User: What is the target, and where does the binder sit?

Expert: The target is a Bacillus protein of the Activator of Hsp90 ATPase 1 family, possibly a single domain of it. The binder, a nanobody, covers a site built mostly from helices and loops, with aromatic and aliphatic side chains among charged ones. All structures and binding effects here are predictions, not measurements.

User: The target sequence is MIAEIRKLTDGYIVKFERQFPYTAEEVWSVLTENSSFINIDILECQLNSVLEFTWDKDRVRFEIHNEENGTLLLLKEYIHELTDHTPRDVAGWHICLNLFSFVLEGEEKEFSKDEWQQWFEIYKDKIHEVRG

The starting nanobody is EVQLQASGGGLVQPGGSLRLSCAASGITLNFYVMSWYRQAPGKQREVVATIDFFGYANYQDSVEGRFTISRDMAKNTVYLQMNSLKPEDTAVYFCNALYIFGIGDDYWGQGTQVTVSS

Predicted structure:
Amino acid sequence: MIAEIRKLTDGYIVKFERQFPYTAEEVWSVLTENSSFINIDILECQLNSVLEFTWDKDRVRFEIHNEENGTLLLLKEYIHELTDHTPRDVAGWHICLNLFSFVLEGEEKEFSKDEWQQWFEIYKDKIHEVRG
Amino acid sequence: EVQLQASGGGLVQPGGSLRLSCAASGITLNFYVMSWYRQAPGKQREVVATIDFFGYANYQDSVEGRFTISRDMAKNTVYLQMNSLKPEDTAVYFCNALYIFGIGDDYWGQGTQVTVSS
């Protein structure tokens, strides 16, 4: 699912949405059992609900919302300024979320440079459009 | 400066074991896909094992069940435990780091030679 990218008063937001037929606890477990969050600056952590941390000069926020038949996972990146690195970050989060889906399903999926490159080109164009 | 220091190679008899290490400096392993590649003389470099952002390991069919990739975030090091070694495992082994937010430029370690011979 492609991210929504919007201009805000004081920057930009990139928002991903993913729906899963799993509990908030299951989604939270996959998100937080990854040791890649060691040595990051946590801004907010609410069990089974919110994980927010710094990302260079920006911030990234995961939100888990209960729904009737599962959960909605939001990934929000709040960006102060668009840079040449922005579409790389957005493509990286897109692929990260796709891999997240495979982990929840108990399936194996290898990271693909080709897939990343395809999403990078898409987000490069999308970021260019948002700049005006 | 990013450096990946691969070590642990050597000469071993068929059926033996070796443990390769790849110590990283200039980066932390956060948000990197770490891989071991190998290259036999006259052949193309091929991926052997990968450990992704979530800690999931993937293996080339020929090594699955015999090799185990792992990482130690506190030591900033990736390992390849190689069991039941066969002559066809003889190669130079390279570690590789790919930042999931990069544009395809990998970091490569210098190779370590593994020789499996009776």

Numbering runs sequentially along each chain, not by an antibody scheme. What does N30W/F31V do in CDR1?

Expert: It is predicted to be severely damaging. In the starting design, binder Asn30 hydrogen-bonds to the target backbone at Ser36 and Ile38, while binder Phe31 lies against target Phe37, Trp55 and Trp93. The variant cannot be placed reliably, so loss of those interactions is only a plausible cause.

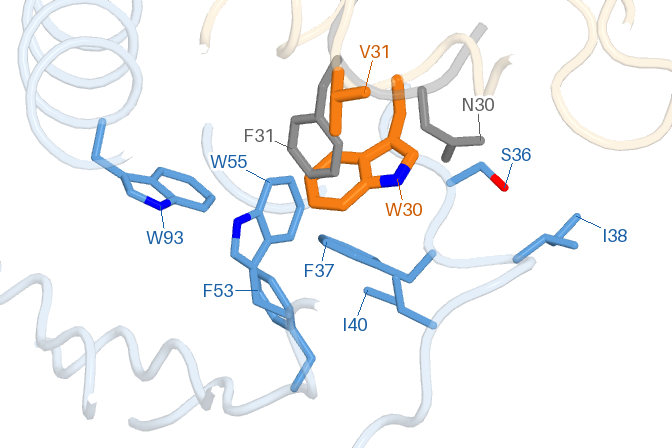
N30W/F31V is shown with old side chains in gray, new ones in orange and target residues, including Ser36, Phe37 and Trp55, in blue. Dashes in these pictures mark polar contacts in a single prediction; the text counts only contacts that most of the models share.

User: What about L98M in CDR3?

Expert: The swap is predicted to be tolerated, with no gain. Methionine meets target Phe111 and Lys113 as leucine does, probably because it is similarly sized and nonpolar. The starting design remains the incumbent, the best so far, on which each variant is built.

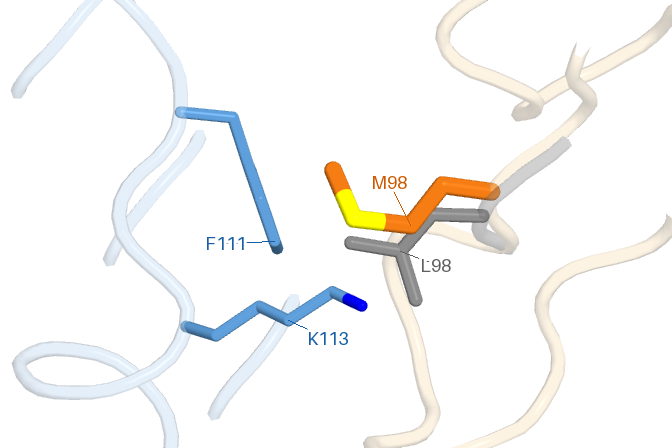
L98M is shown beside target Phe111 and Lys113.

User: And Y56L/I100Q, spanning CDR2 and CDR3?

Expert: This pair is predicted to destabilize the complex greatly. In the incumbent, Tyr56 rests on target Val103, and Ile100 touches target Phe111 and forms a backbone hydrogen bond to target Trp116. Polar glutamine may suit that nonpolar setting poorly, but there is no dependable model of the variant, and neither swap is isolated.

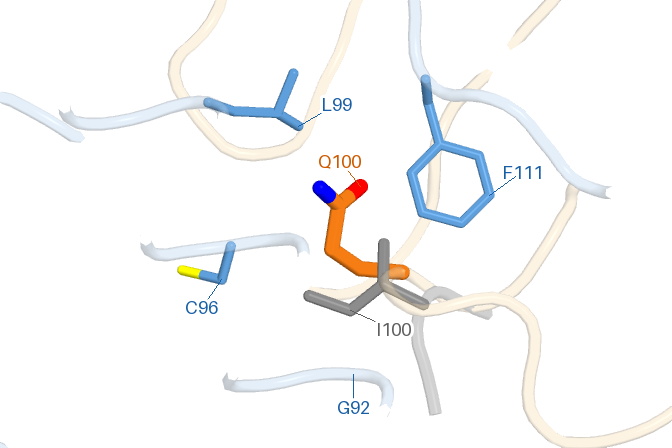
I100Q is overlaid on the earlier pose, near target Gly92, Cys96, Leu99 and Phe111.

User: How does Y56T fare?

Expert: The variant is predicted to bind much more tightly and becomes the incumbent. Threonine only grazes target Val103, where tyrosine rests against it, and binder Ile100 gains a contact with target Gly92. Removing the bulky ring may let the nanobody settle better, though the contacts hardly explain so large a gain.

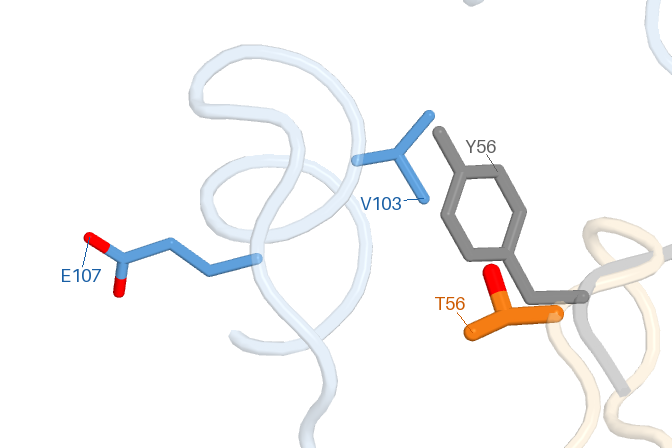
Y56T is shown with target Val103 and Glu107.

User: What does N58S do, nearby in CDR2?

Expert: It is predicted to bind more weakly. Both asparagine and the shorter serine touch target Glu110, so the contacts leave the loss unexplained.

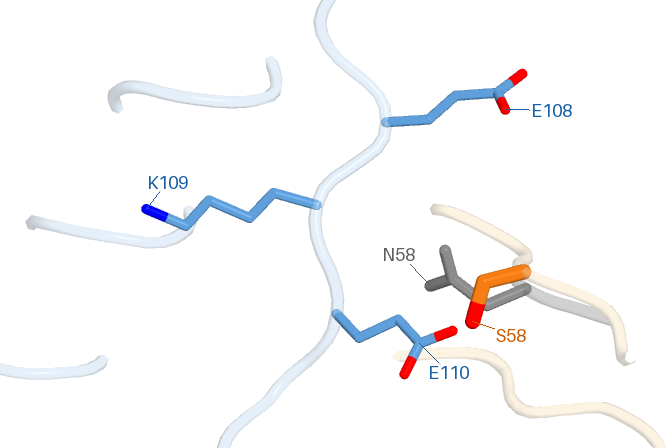
N58S appears alongside target Glu108, Lys109 and Glu110.

User: What happens with F31L/Y59F?

Expert: The combination is predicted to be very damaging. Binder Leu31 keeps target Trp55 but loses target Phe37 and Trp93, while CDR2 position 59 makes no lasting contact either way. A broad ring probably fills this aromatic cluster better than leucine, although an indirect effect of Y59F is possible.

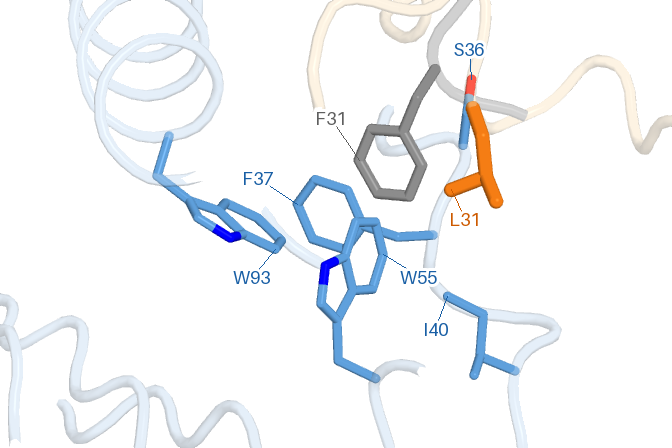
F31L is shown among target Phe37, Trp55 and Trp93.

User: And D106E in CDR3?

Expert: This swap is predicted to destabilize the complex. Glutamate preserves aspartate's salt bridge to target Lys113, but binder Ile100 loses contact with target Gly92. The extra length may nudge the loop in this background.

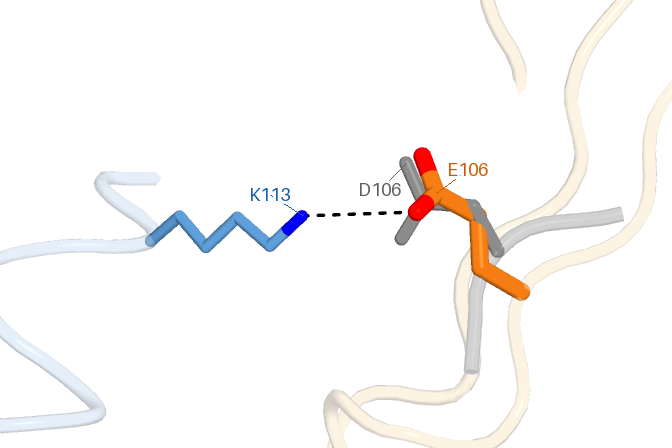
D106E is shown with target Lys113.

User: What about D106N?

Expert: The variant is predicted to bind more weakly than the incumbent. Asparagine has roughly aspartate's shape without its charge. The salt bridge to target Lys113 disappears, no stable contact replaces it, and the nanobody shifts, suggesting that the charge helps position CDR3.

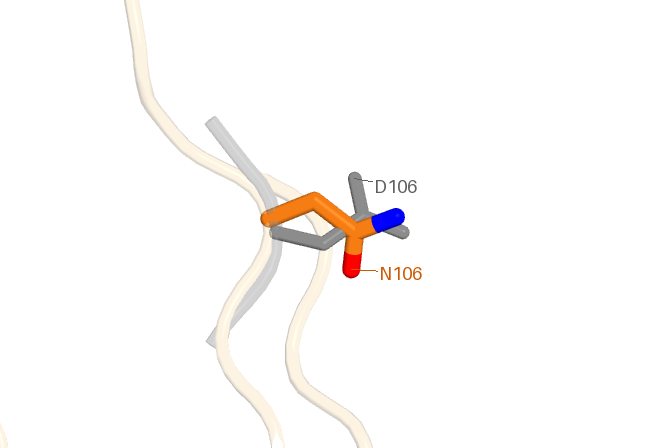
D106N is shown with the old binder overlaid on the new pose and no target residue near enough to draw.

User: How does G102W do in the same loop?

Expert: It is predicted to be tolerated, and the incumbent stands. Glycine only brushes target Arg88, whereas tryptophan lies against both that residue and target His85. There seems to be room for a ring, but the added contact brings no net benefit.

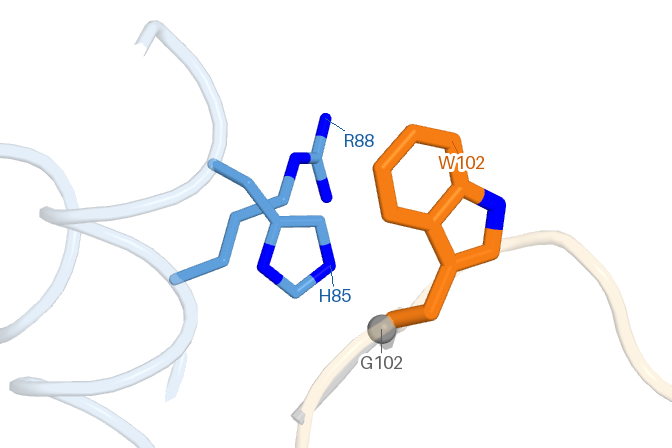
G102W appears beside target His85 and Arg88.

User: And N58K/F101Y?

Expert: Together they are predicted to destabilize the complex severely. In the incumbent, Asn58 touches target Glu110, and Phe101 in CDR3 nestles among target Trp55, Asp89, Gly92 and Trp93. Burying a tyrosine hydroxyl there could be costly, but the variant has no trustworthy placement, and the lysine may also contribute.

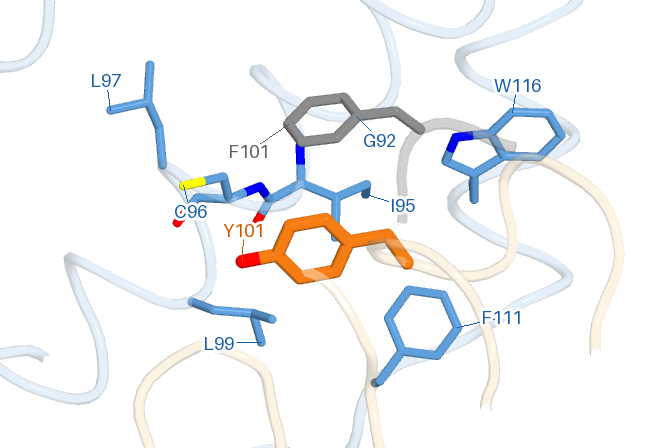
F101Y is overlaid on the earlier pose, with target residues including Gly92, Ile95, Cys96 and Trp116.

User: What does I103T do?

Expert: This CDR3 swap is predicted to be advantageous and is carried forward. Isoleucine leans on target Trp116, whereas threonine meets target His85. Binder Leu98 and Ile100 now pack against Trp116 instead, and the backbone of binder Gly102 hydrogen-bonds to target Asp89. The smaller, polar residue apparently lets the loop seat more closely.

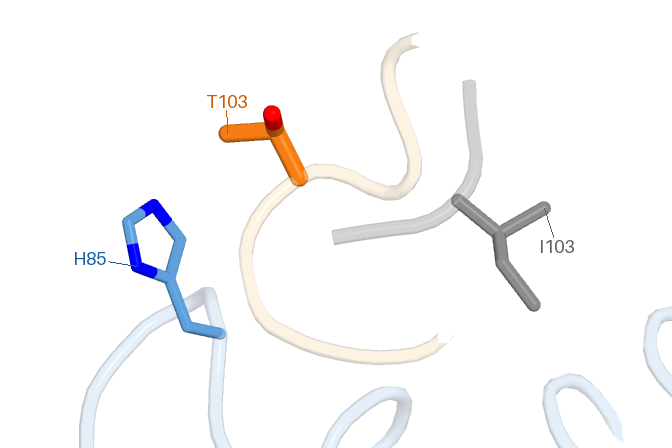
I103T is shown near target His85, with the old binder overlaid on the new pose.

User: What about N30P, back in CDR1?

Expert: Predicted binding is essentially unchanged, so the binder keeps Asn30. Proline gives up the hydrogen bonds to the target backbone at Ser36 and Ile38 but sits against target Ser36 and Trp55. Binder Thr28 gains a backbone hydrogen bond to target Asn39, while binder Phe31 and Phe53 lose interactions with target Ser36. These changes may cancel out.

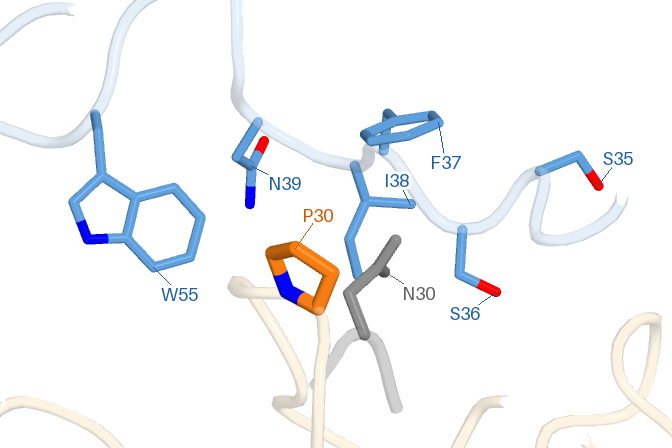
N30P is shown with target Ser36, Ile38, Asn39 and Trp55.

User: How does F53L/D106E fare?

Expert: The variant is predicted to bind more tightly and takes over as the incumbent. In CDR2, leucine keeps phenylalanine's contact with target Cys96 and backbone hydrogen bond to target Ser36, loses target Leu99, and adds a backbone hydrogen bond to target Asn34. Binder Glu106 forms a salt bridge to target Lys113, which Asp106 by now scarcely reaches. D106E alone is unfavorable before I103T, so either F53L supplies the gain or the longer acid suits the reseated loop, or both.

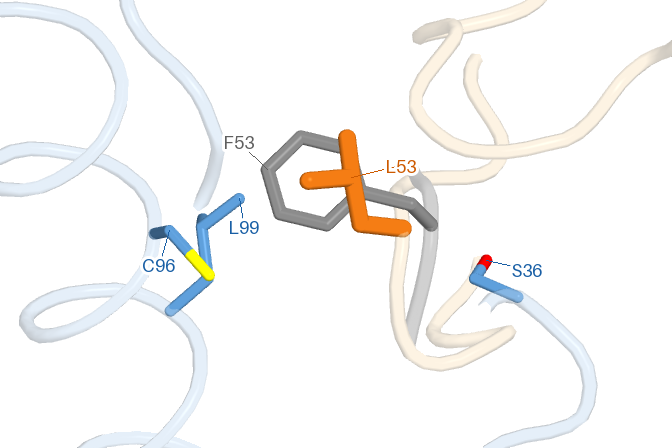
F53L is shown beside target Ser36, Cys96 and Leu99.

User: And F101M/E106T?

Expert: It is predicted to bind far more weakly. Methionine retains the ring's target partners, Trp55, Asp89, Gly92 and Trp93, but threonine loses the salt bridge to target Lys113. Binder Leu53 also loses its hydrogen bond to target Asn34, and binder Leu98 its contact with target Trp116, despite gains elsewhere. The missing charge, the missing ring or both could be responsible.

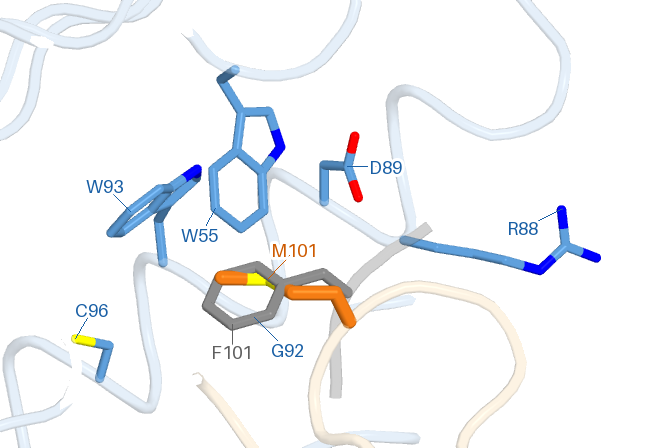
F101M appears among target Trp55, Asp89, Gly92 and Trp93.

User: What happens with L98R/I100R?

Expert: These swaps are predicted to be highly damaging, and no reliable complex emerges. In the incumbent, Leu98 and Ile100 both contact target Phe111 and Trp116, with the former also reaching target Lys113 and the latter target Gly92 and Ile95. Arginines would presumably bury positive charge in a largely nonpolar patch beside a lysine.

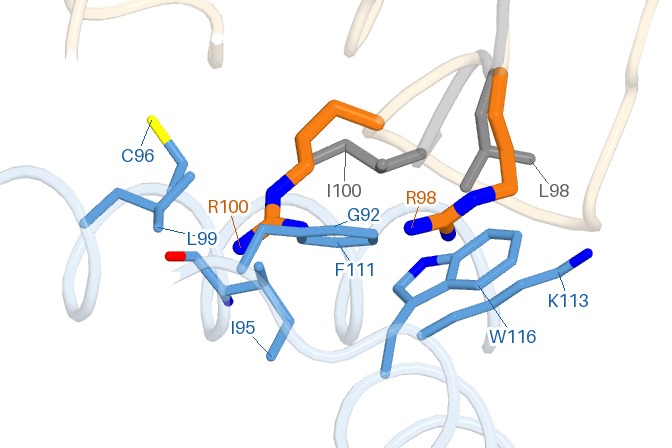
L98R/I100R is overlaid on the earlier pose, near target Ile95, Phe111, Lys113 and Trp116.

User: What about F54L in CDR2?

Expert: The swap is predicted to be neutral and is not kept. Leucine loses target Cys96 but still touches target Asn34, Leu99, Phe100 and Val103, suggesting that nonpolar bulk matters more here than aromaticity.

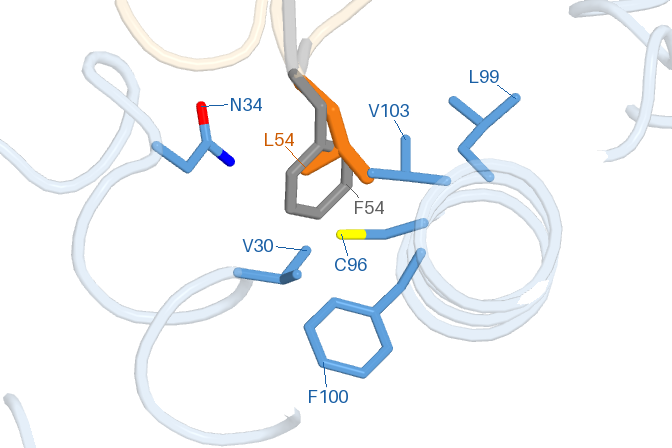
F54L is shown with target Asn34, Cys96, Leu99, Phe100 and Val103.

User: And D52I/Y99G, in CDR2 and CDR3?

Expert: The pair is predicted to destabilize the complex. Isoleucine keeps aspartate's contact with target Leu99 and adds target Phe111. Binder Tyr99 only skims target Trp55 and Trp116, and glycine skims just the latter. CDR2 gains other contacts, but binder Phe31 loses target Ser36 and Phe37, and binder Leu53 its hydrogen bond to target Asn34. Glycine may loosen CDR3, though the two effects cannot be separated.

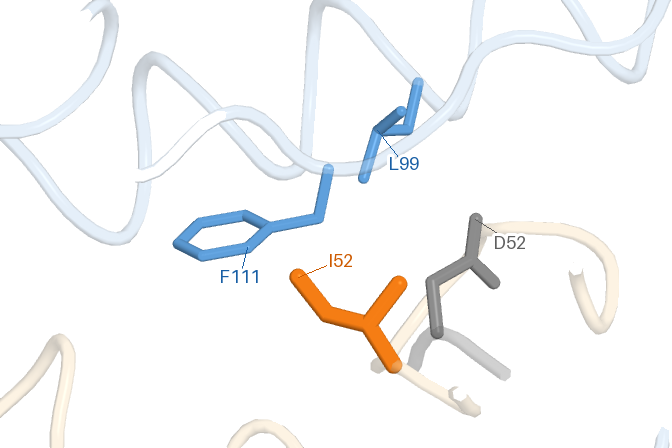
D52I is shown beside target Leu99 and Phe111.

User: Which design is best overall?

Expert: The one carrying F53L/Y56T/I103T/D106E, which is predicted to bind much more tightly than the start.

Its sequence is EVQLQASGGGLVQPGGSLRLSCAASGITLNFYVMSWYRQAPGKQREVVATIDLFGTANYQDSVEGRFTISRDMAKNTVYLQMNSLKPEDTAVYFCNALYIFGTGDEYWGQGTQVTVSS

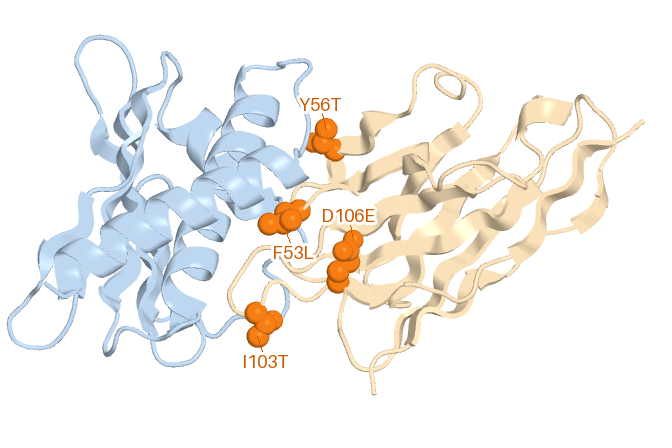
The whole final complex shows the target in pale blue, the binder in pale orange and the F53L/Y56T/I103T/D106E side chains as orange spheres.

User: What does this target want from a binder?

Expert: The predictions favor a nonpolar core: binder Phe31 and Phe101 around target Trp55, phenylalanine or leucine at binder position 54 against target Leu99, Phe100 and Val103, and binder Leu98 and Ile100 against target Phe111 and Trp116. Around that core, they favor small threonines at binder positions 56 and 103, asparagine at 58, and leucine at 53 together with glutamate at 106, which pairs with target Lys113.

They disfavor removing that acid and, on evidence from paired swaps only, shrinking binder Phe31, replacing binder Phe101, or putting polar or charged side chains at binder positions 98 and 100. Extra contact alone, as with tryptophan at binder position 102, need not improve predicted binding.